# Fitting a minibinder to the helical face of PrtN

This site on the pyocin activator protein PrtN, from Alteromonadales, posed a problem of mixed chemistry. Leucines, a valine and a methionine lay among charged side chains and exposed backbone, so a binder had to cover greasy surface without stranding polar groups away from water.

Target sequence: MHGDIDEDIERLAHALERDLYEVYKTPMLSGEKLQMALGFSSLDAYRQALTRKKLPVPVFRLEDRHGYYALVKDVATWLATQAVNARRDNIKRK

Starting minibinder, 64 residues: NEEEEEEELEEELEIEETILSIFSNQYVQQAGQMSPEEREKYLDVIEAKAERIVELLKKIEANQ

Folding the sequences together gives this model.
């Protein structure tokens, strides 16, 4: 049942990716949308993390476009990993 | 079989509850900076997850 944490993460990430795409209608996010999807409390906090290269997902630039982008797939995977790990940490601490 | 079907329902329930929690927390923290369109889309997902969770709970109860 709990023998494969990667499968739990993959199933949740896949579902999250679809729901994130439903909200944002794009496979890539940048700026305020990326800040929101990553759960930063403010755009300022996001920009500080971006400048310090502390974002939790890979970011990249696109030719002829401003700003840094991340794939919704990568955001979903990171969120799923945090959620699954947090659940296991709570069980472990009790 | 019935045992495998209930396990699949419970797995889906856990996924839907987790997504509901993630989206609800993001909405509460960030609604003030969202456009009206973004708020509506977040709420649409939240509502859909809540409805699916109720449906899953009814199916699980019916199997018991």
């Amino acid at each position: 049942m709990h023998g494969d944490i990667d499968e739990d993460i993959e199933r949740l990430a896949h579902a999250l990716e679809r729901d994130l795409y439903e909200v944002y209608k794009t496979p890539m996010l940048s700026g305020e949308k990326l800040q929101m999807a990553l759960g930063f409390s403010s755009l300022d906090a996001y920009r500080q993390a971006l400048t310090r290269k502390k974002l939790p997902v890979p970011v990249f630039r696109l030719e002829d476009r401003h700003g840094y982008y991340a794939l919704v797939k990568d955001v979903a995977t990171w969120l799923a990993t945090q959620a699954v790990n947090a659940r296991r940490d709570n069980i472990k601490r009790k | 079989n019935e045992e495998e079907e209930e396990e699949e329902l419970e797995e889906e329930l856990e996924i839907e509850e987790t997504i509901l929690s993630i989206f609800s927390n993001q909405y509460v923290q960030q609604a003030g900076q969202m456009s009206p369109e973004e708020r509506e889309k977040y709420l649409d997902v939240i509502e859909a997850k809540a409805e699916r969770i109720v449906e899953l709970l009814k199916k699980i109860e019916a199997n018991q």

All structures and changes in binding here were predicted by computation, not measured. Swaps always refer to the binder, and target residues are labelled as such.

## 1. Ile19→Val/Phe23→Met/Lys49→Arg

On helix 1, Ile19 sat against target Leu12, Ala15, Leu16 and Asp19, and Phe23 against target Asp19, Leu20 and Val23. Lys49, on helix 2, formed a salt bridge with that same aspartate. The variant was predicted to bind far more weakly than the start and could not be placed reliably. Loss of central packing was a plausible cause, though no single swap could be blamed.

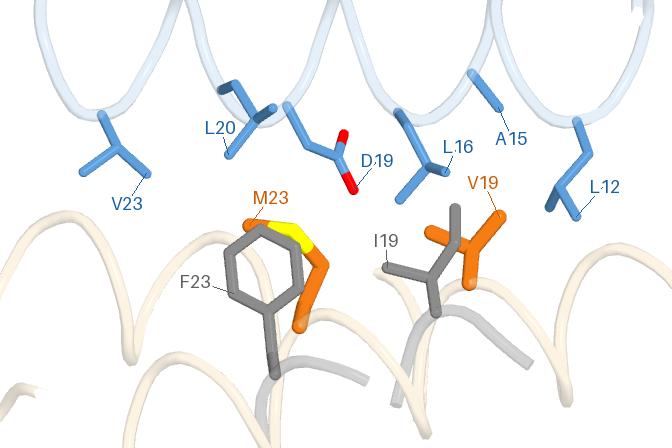
Phe23→Met and Ile19→Val by target Leu12, Ala15, Leu16, Asp19, Leu20 and Val23, with old side chains gray, new ones orange and target residues blue. Here and below, any dashes link polar atoms that lie close in one sampled model; the text goes by what most predictions agree on, which may be fewer bonds.

## 2. Ile19→Val/Lys41→Gln/Tyr42→Gln

Ile19 was again shortened at the target's Leu12–Leu16 patch. On helix 2, Lys41 and Tyr42 had both touched target Val23, and Tyr42 had hydrogen-bonded to target Tyr24. Predicted binding was much weaker than for the start, with no dependable complex. The shared valine became a suspect, but it was never tested alone.

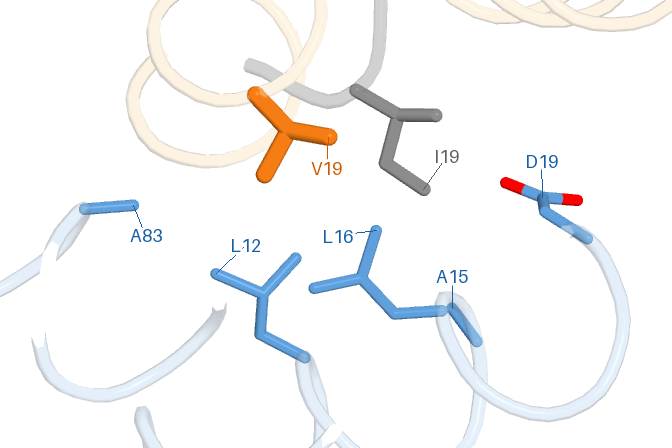
Ile19→Val among target Leu12, Ala15, Leu16, Asp19 and Ala83.

## 3. Lys41→Asn

Lys41 had simply rested against target Val23. With asparagine there, the design was predicted to bind more tightly and became the current lead. Asn41 kept the contact and added a hydrogen bond to that valine's backbone, suggesting that a short amide had a suitable reach for the main chain.

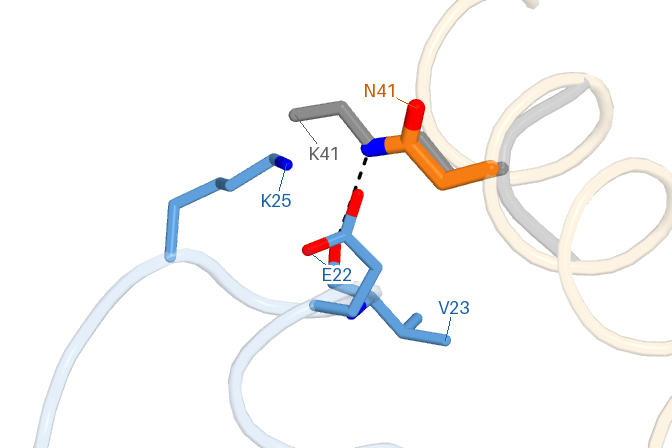
Lys41→Asn beside target Glu22, Val23 and Lys25.

## 4. Gln33→Lys

At the end of helix 1, Gln33 hydrogen-bonded to target Gln35 and leaned on target Met36. This variant was predicted to bind more weakly than the current lead. Lys33 bonded to the backbone of target Ser41 instead, while binder Glu11 picked up target His2. Apparently these gains did not repay the loss of the glutamine's contacts.

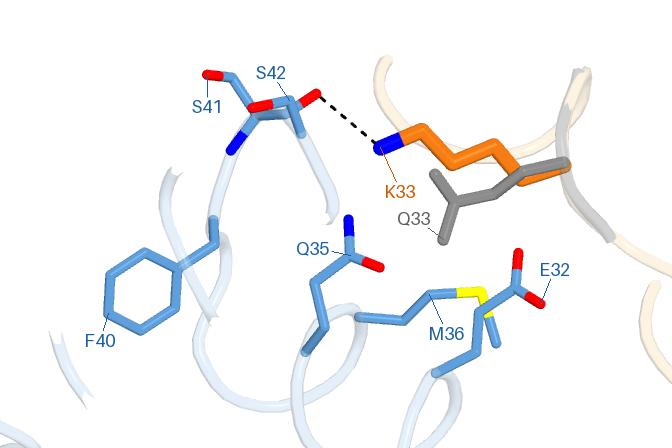
Gln33→Lys near target Gln35, Met36 and Ser41.

## 5. Ile15→Asp

Ile15, on helix 1, lay against target Arg11. The swap was predicted to bind far more weakly, and no trustworthy binding arrangement emerged. An acid beside an arginine looks attractive, but arginine also has a hydrocarbon stem, which isoleucine probably covered better than a short, charged side chain could.

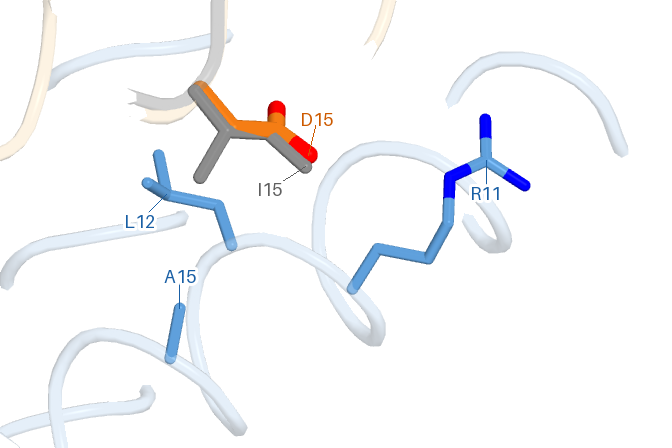
Ile15→Asp, overlaid on the earlier design's pose, with target Arg11, Leu12 and Ala15.

## 6. Phe23→Tyr

The Phe23 ring covered target Asp19, Leu20 and Val23. Adding a hydroxyl made predicted binding much weaker. Tyr23 kept those neighbours and hydrogen-bonded to the backbone of target Leu20, but binder Gln33 lost target Gln35 and Met36, and binder Tyr42 no longer packed against target Tyr24. Accommodating the hydroxyl may have shifted the binder.

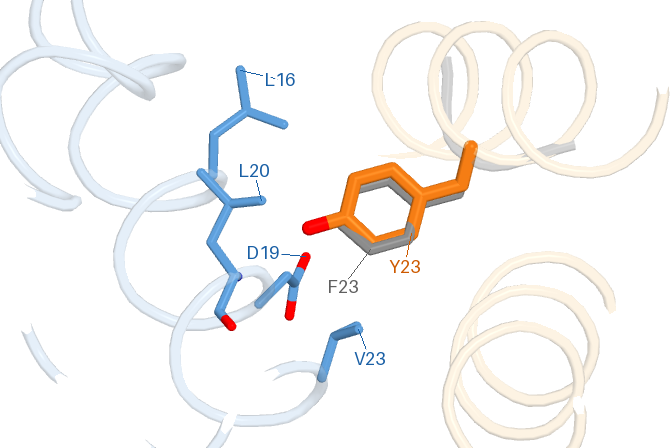
Phe23→Tyr against target Leu16, Asp19, Leu20 and Val23.

## 7. Gln30→Phe

Gln30, late in helix 1, touched target Met36 and hydrogen-bonded to the backbone of target Phe40. The variant was predicted to bind more tightly, so Phe30 joined Asn41 in the current lead. The ring gave up the hydrogen bond and spread across target Met36, Gly39 and Phe40. Glycine leaves its backbone open to a flat ring, and burying that surface likely outweighed the lost bond.

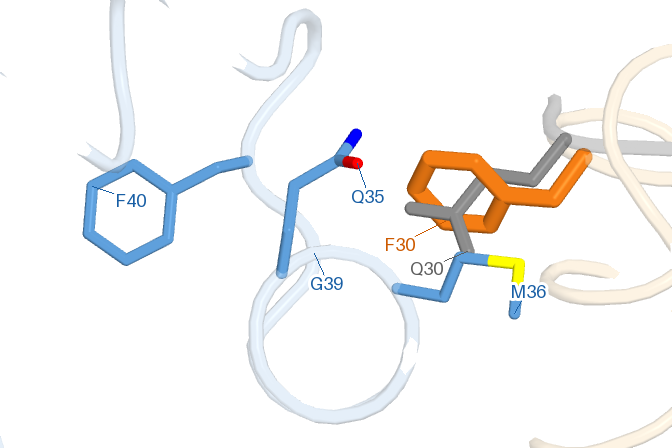
Gln30→Phe with target Gln35, Met36, Gly39 and Phe40.

## 8. Glu14→Ser/Glu38→Leu/Asn63→Leu

Glu14, on helix 1, formed a salt bridge with target Arg87. On helix 2, Glu38 only grazed target Tyr24, Lys33 and Met36, and Asn63 had no lasting partner. Tighter binding was predicted, and all three swaps entered the current lead.

Leu38 settled against target Val23 and Tyr24, Ser14 hardly reached target Arg87, and Leu63 stayed out of the interface. Binder Glu11 now packed against target Arg11, although close to the like charge of target Asp8. Replacing a charge with leucine beside a nonpolar patch was the likeliest benefit, but it was not isolated.

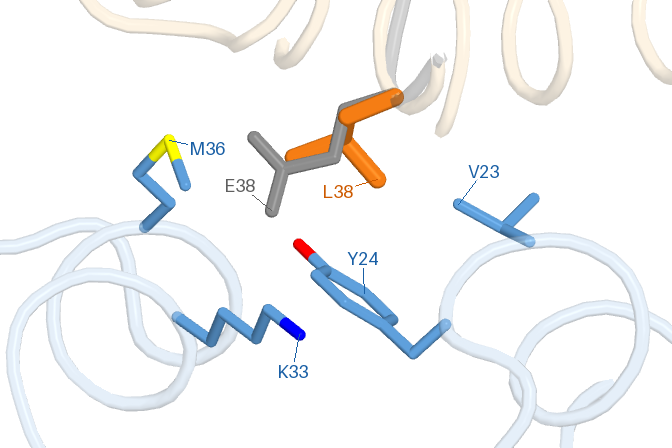
Glu38→Leu near target Val23, Tyr24, Lys33 and Met36.

## 9. Asn41→Val

Asn41 held target Val23 through both packing and a backbone hydrogen bond. The valine variant was predicted to bind more weakly. It kept the packing, but its side chain could not make the bond, which probably mattered. Binder Ile22, Met34 and Leu38 also lost their contacts with target Leu16, Met36 and Val23, respectively.

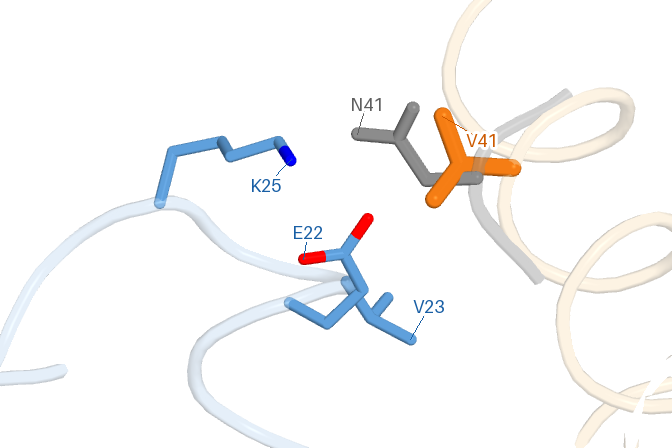
Asn41→Val beside target Glu22, Val23 and Lys25.

## 10. Phe23→Asn

Here a small amide replaced the ring lying over target Asp19, Leu20 and Val23. Binding was predicted to be weaker than for the current lead. Asn23 merely brushed target Leu16 and Asp19, and binder Glu11 and Met34 lost their packing. New hydrogen bonds, from binder Gln26 to the target Met36 backbone and from binder Gln33 to target Glu32, seemingly could not replace the nonpolar cover.

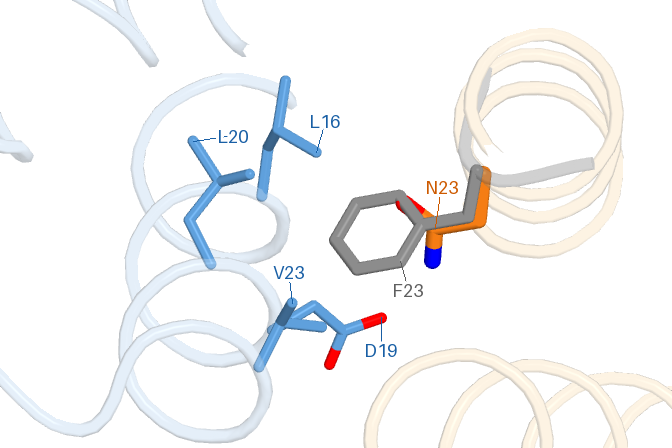
Phe23→Asn with target Leu16, Asp19, Leu20 and Val23.

## 11. Ile19→Gln

Ile19 nestled among target Leu12, Ala15, Leu16 and Asp19. With glutamine, the design was predicted to bind far more weakly, and its position on the target became uncertain. Burying an amide in this largely hydrocarbon patch would likely cost hydration while offering few hydrogen bonds in return.

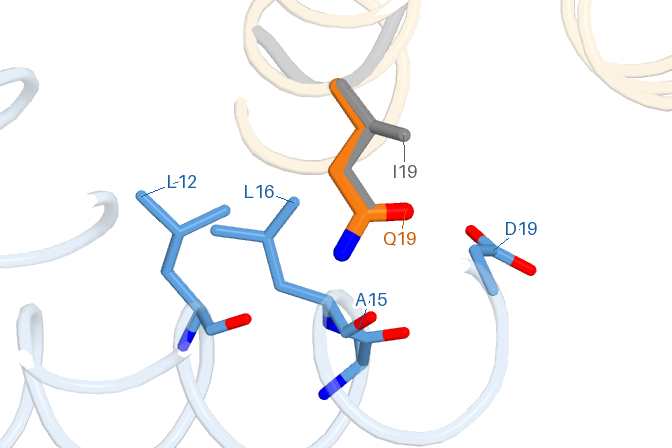
Ile19→Gln, overlaid on the earlier design's pose, with target Leu12, Ala15, Leu16 and Asp19.

## 12. Phe30→Gln/Leu38→Glu/Asn41→Ser

Phe30 covered target Met36, Gly39 and Phe40, Leu38 met target Val23 and Tyr24, and Asn41 bonded to the target Val23 backbone. Together the swaps weakened predicted binding greatly. Gln30 regained its backbone bond, but Glu38 made only glancing contacts and Ser41 touched target Val23 without a hydrogen bond. Binder Met34 and Val45 also lost packing. The cost may have been shared among the swaps.

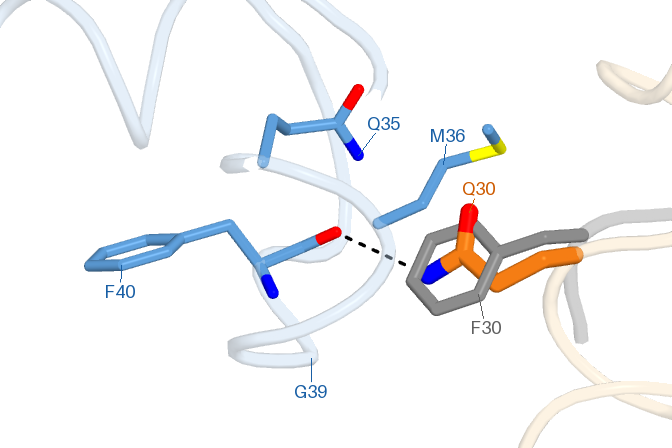
Phe30→Gln with target Gln35, Met36, Gly39 and Phe40.

## 13. Asn41→Phe

An aromatic ring replaced the amide bonded to the backbone of target Val23. This design was predicted to bind more weakly. Phe41 reached target Lys25 as well as Val23 but lacked the hydrogen bond. As with lysine and valine, packing alone seemed to be worth less here.

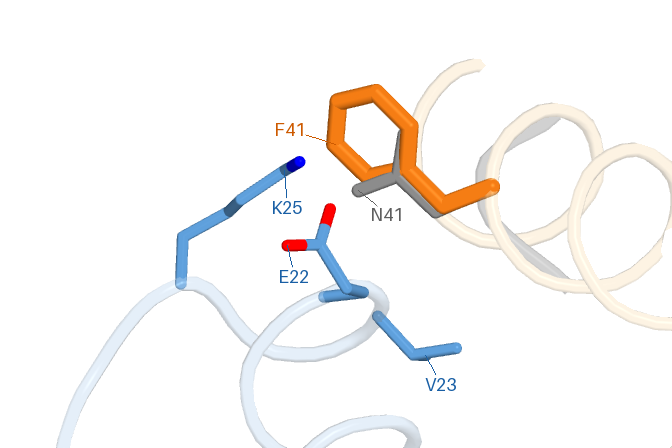
Asn41→Phe beside target Glu22, Val23 and Lys25.

## 14. Phe23→Tyr

Phe23, still over target Asp19, Leu20 and Val23, received a hydroxyl again, now in a lead carrying Phe30 and Leu38. Once more the variant was predicted to bind far more weakly. Tyr23 added contact with target Leu16 and bonds to the backbone of target Asp19 and Leu20, while binder Ile19 slipped off that aspartate. The contacts alone did not explain so large a drop, though the hydroxyl may have been costly to bury.

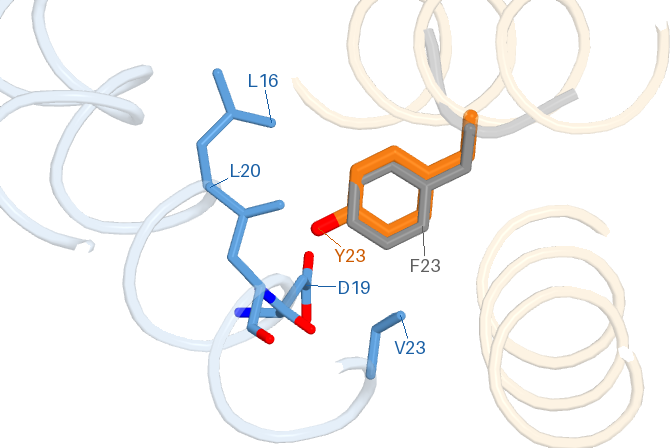
Phe23→Tyr among target Leu16, Asp19, Leu20 and Val23.

## 15. Glu10→Lys/Phe23→Leu/Gln29→Lys

Along helix 1, Glu10 had no persistent target contact, Phe23 occupied its usual patch, and Gln29 skimmed target Gly39 and Ser41. Predicted binding was about unchanged, and the current lead stayed. Leu23 only lightly met target Asp19 and Leu20, and Lys29 bonded to the target Gly39 backbone. Binder Val45 and Lys49 gained packing against target Glu22 and Asp19, respectively, while binder Ile22 lost target Leu16. Leucine may have been tolerated because it was nonpolar, though compensation was also possible.

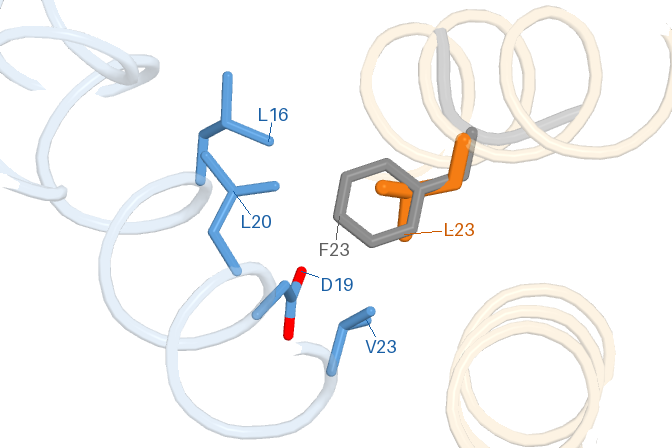
Phe23→Leu with target Leu16, Asp19, Leu20 and Val23.

## 16. Gln29→Lys

Gln29, at the fringe of target Gly39 and Ser41, was now swapped alone. The variant was predicted to bind about as tightly as the current lead and was not kept. Lys29 bonded to the backbone of target Gly39 and lay against target Ser41. Such rim contacts probably gained little over contact with water.

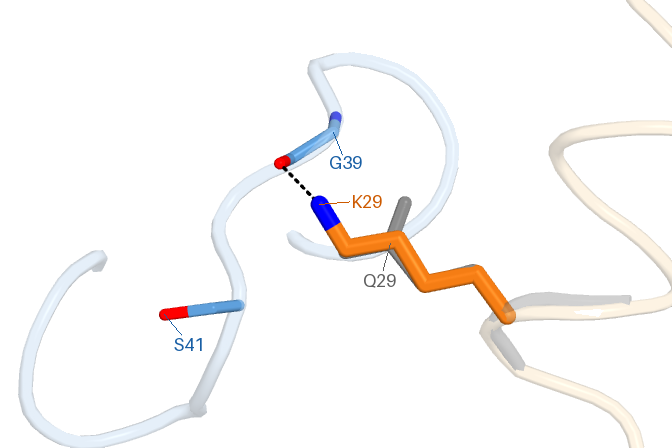
Gln29→Lys near target Gly39 and Ser41.

## What this target wants from a binder

The best design was variant 8, carrying Glu14→Ser/Gln30→Phe/Glu38→Leu/Lys41→Asn/Asn63→Leu. It was predicted to bind far more tightly than the start, with a confidently modelled interface.

Final sequence: NEEEEEEELEEELSIEETILSIFSNQYVQFAGQMSPELRENYLDVIEAKAERIVELLKKIEALQ

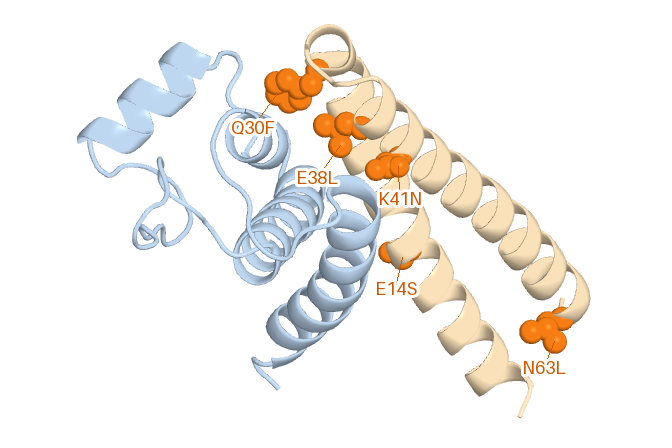
The whole final complex, with the target pale blue, the binder pale orange and side chains that differ from the start as orange spheres.

The predictions favored a nonpolar stripe on helix 1: Ile15 against target Arg11, Ile19 at target Leu12 and Leu16, Phe23 over target Leu20 and Val23, and Phe30 across target Met36 and the adjoining loop. Gln33 was preferred to lysine beside target Gln35. On helix 2, the favored design placed Leu38 and Tyr42 around target Val23 and Tyr24, kept Lys49 paired with target Asp19, and used the short amide of Asn41 to reach the target backbone.

The predictions argued against polar replacements at binder positions 15, 19 and 23, including the seemingly conservative tyrosine at 23, and against purely nonpolar side chains at 41. A new hydrogen bond was no guarantee of tighter predicted binding, especially when existing packing was lost.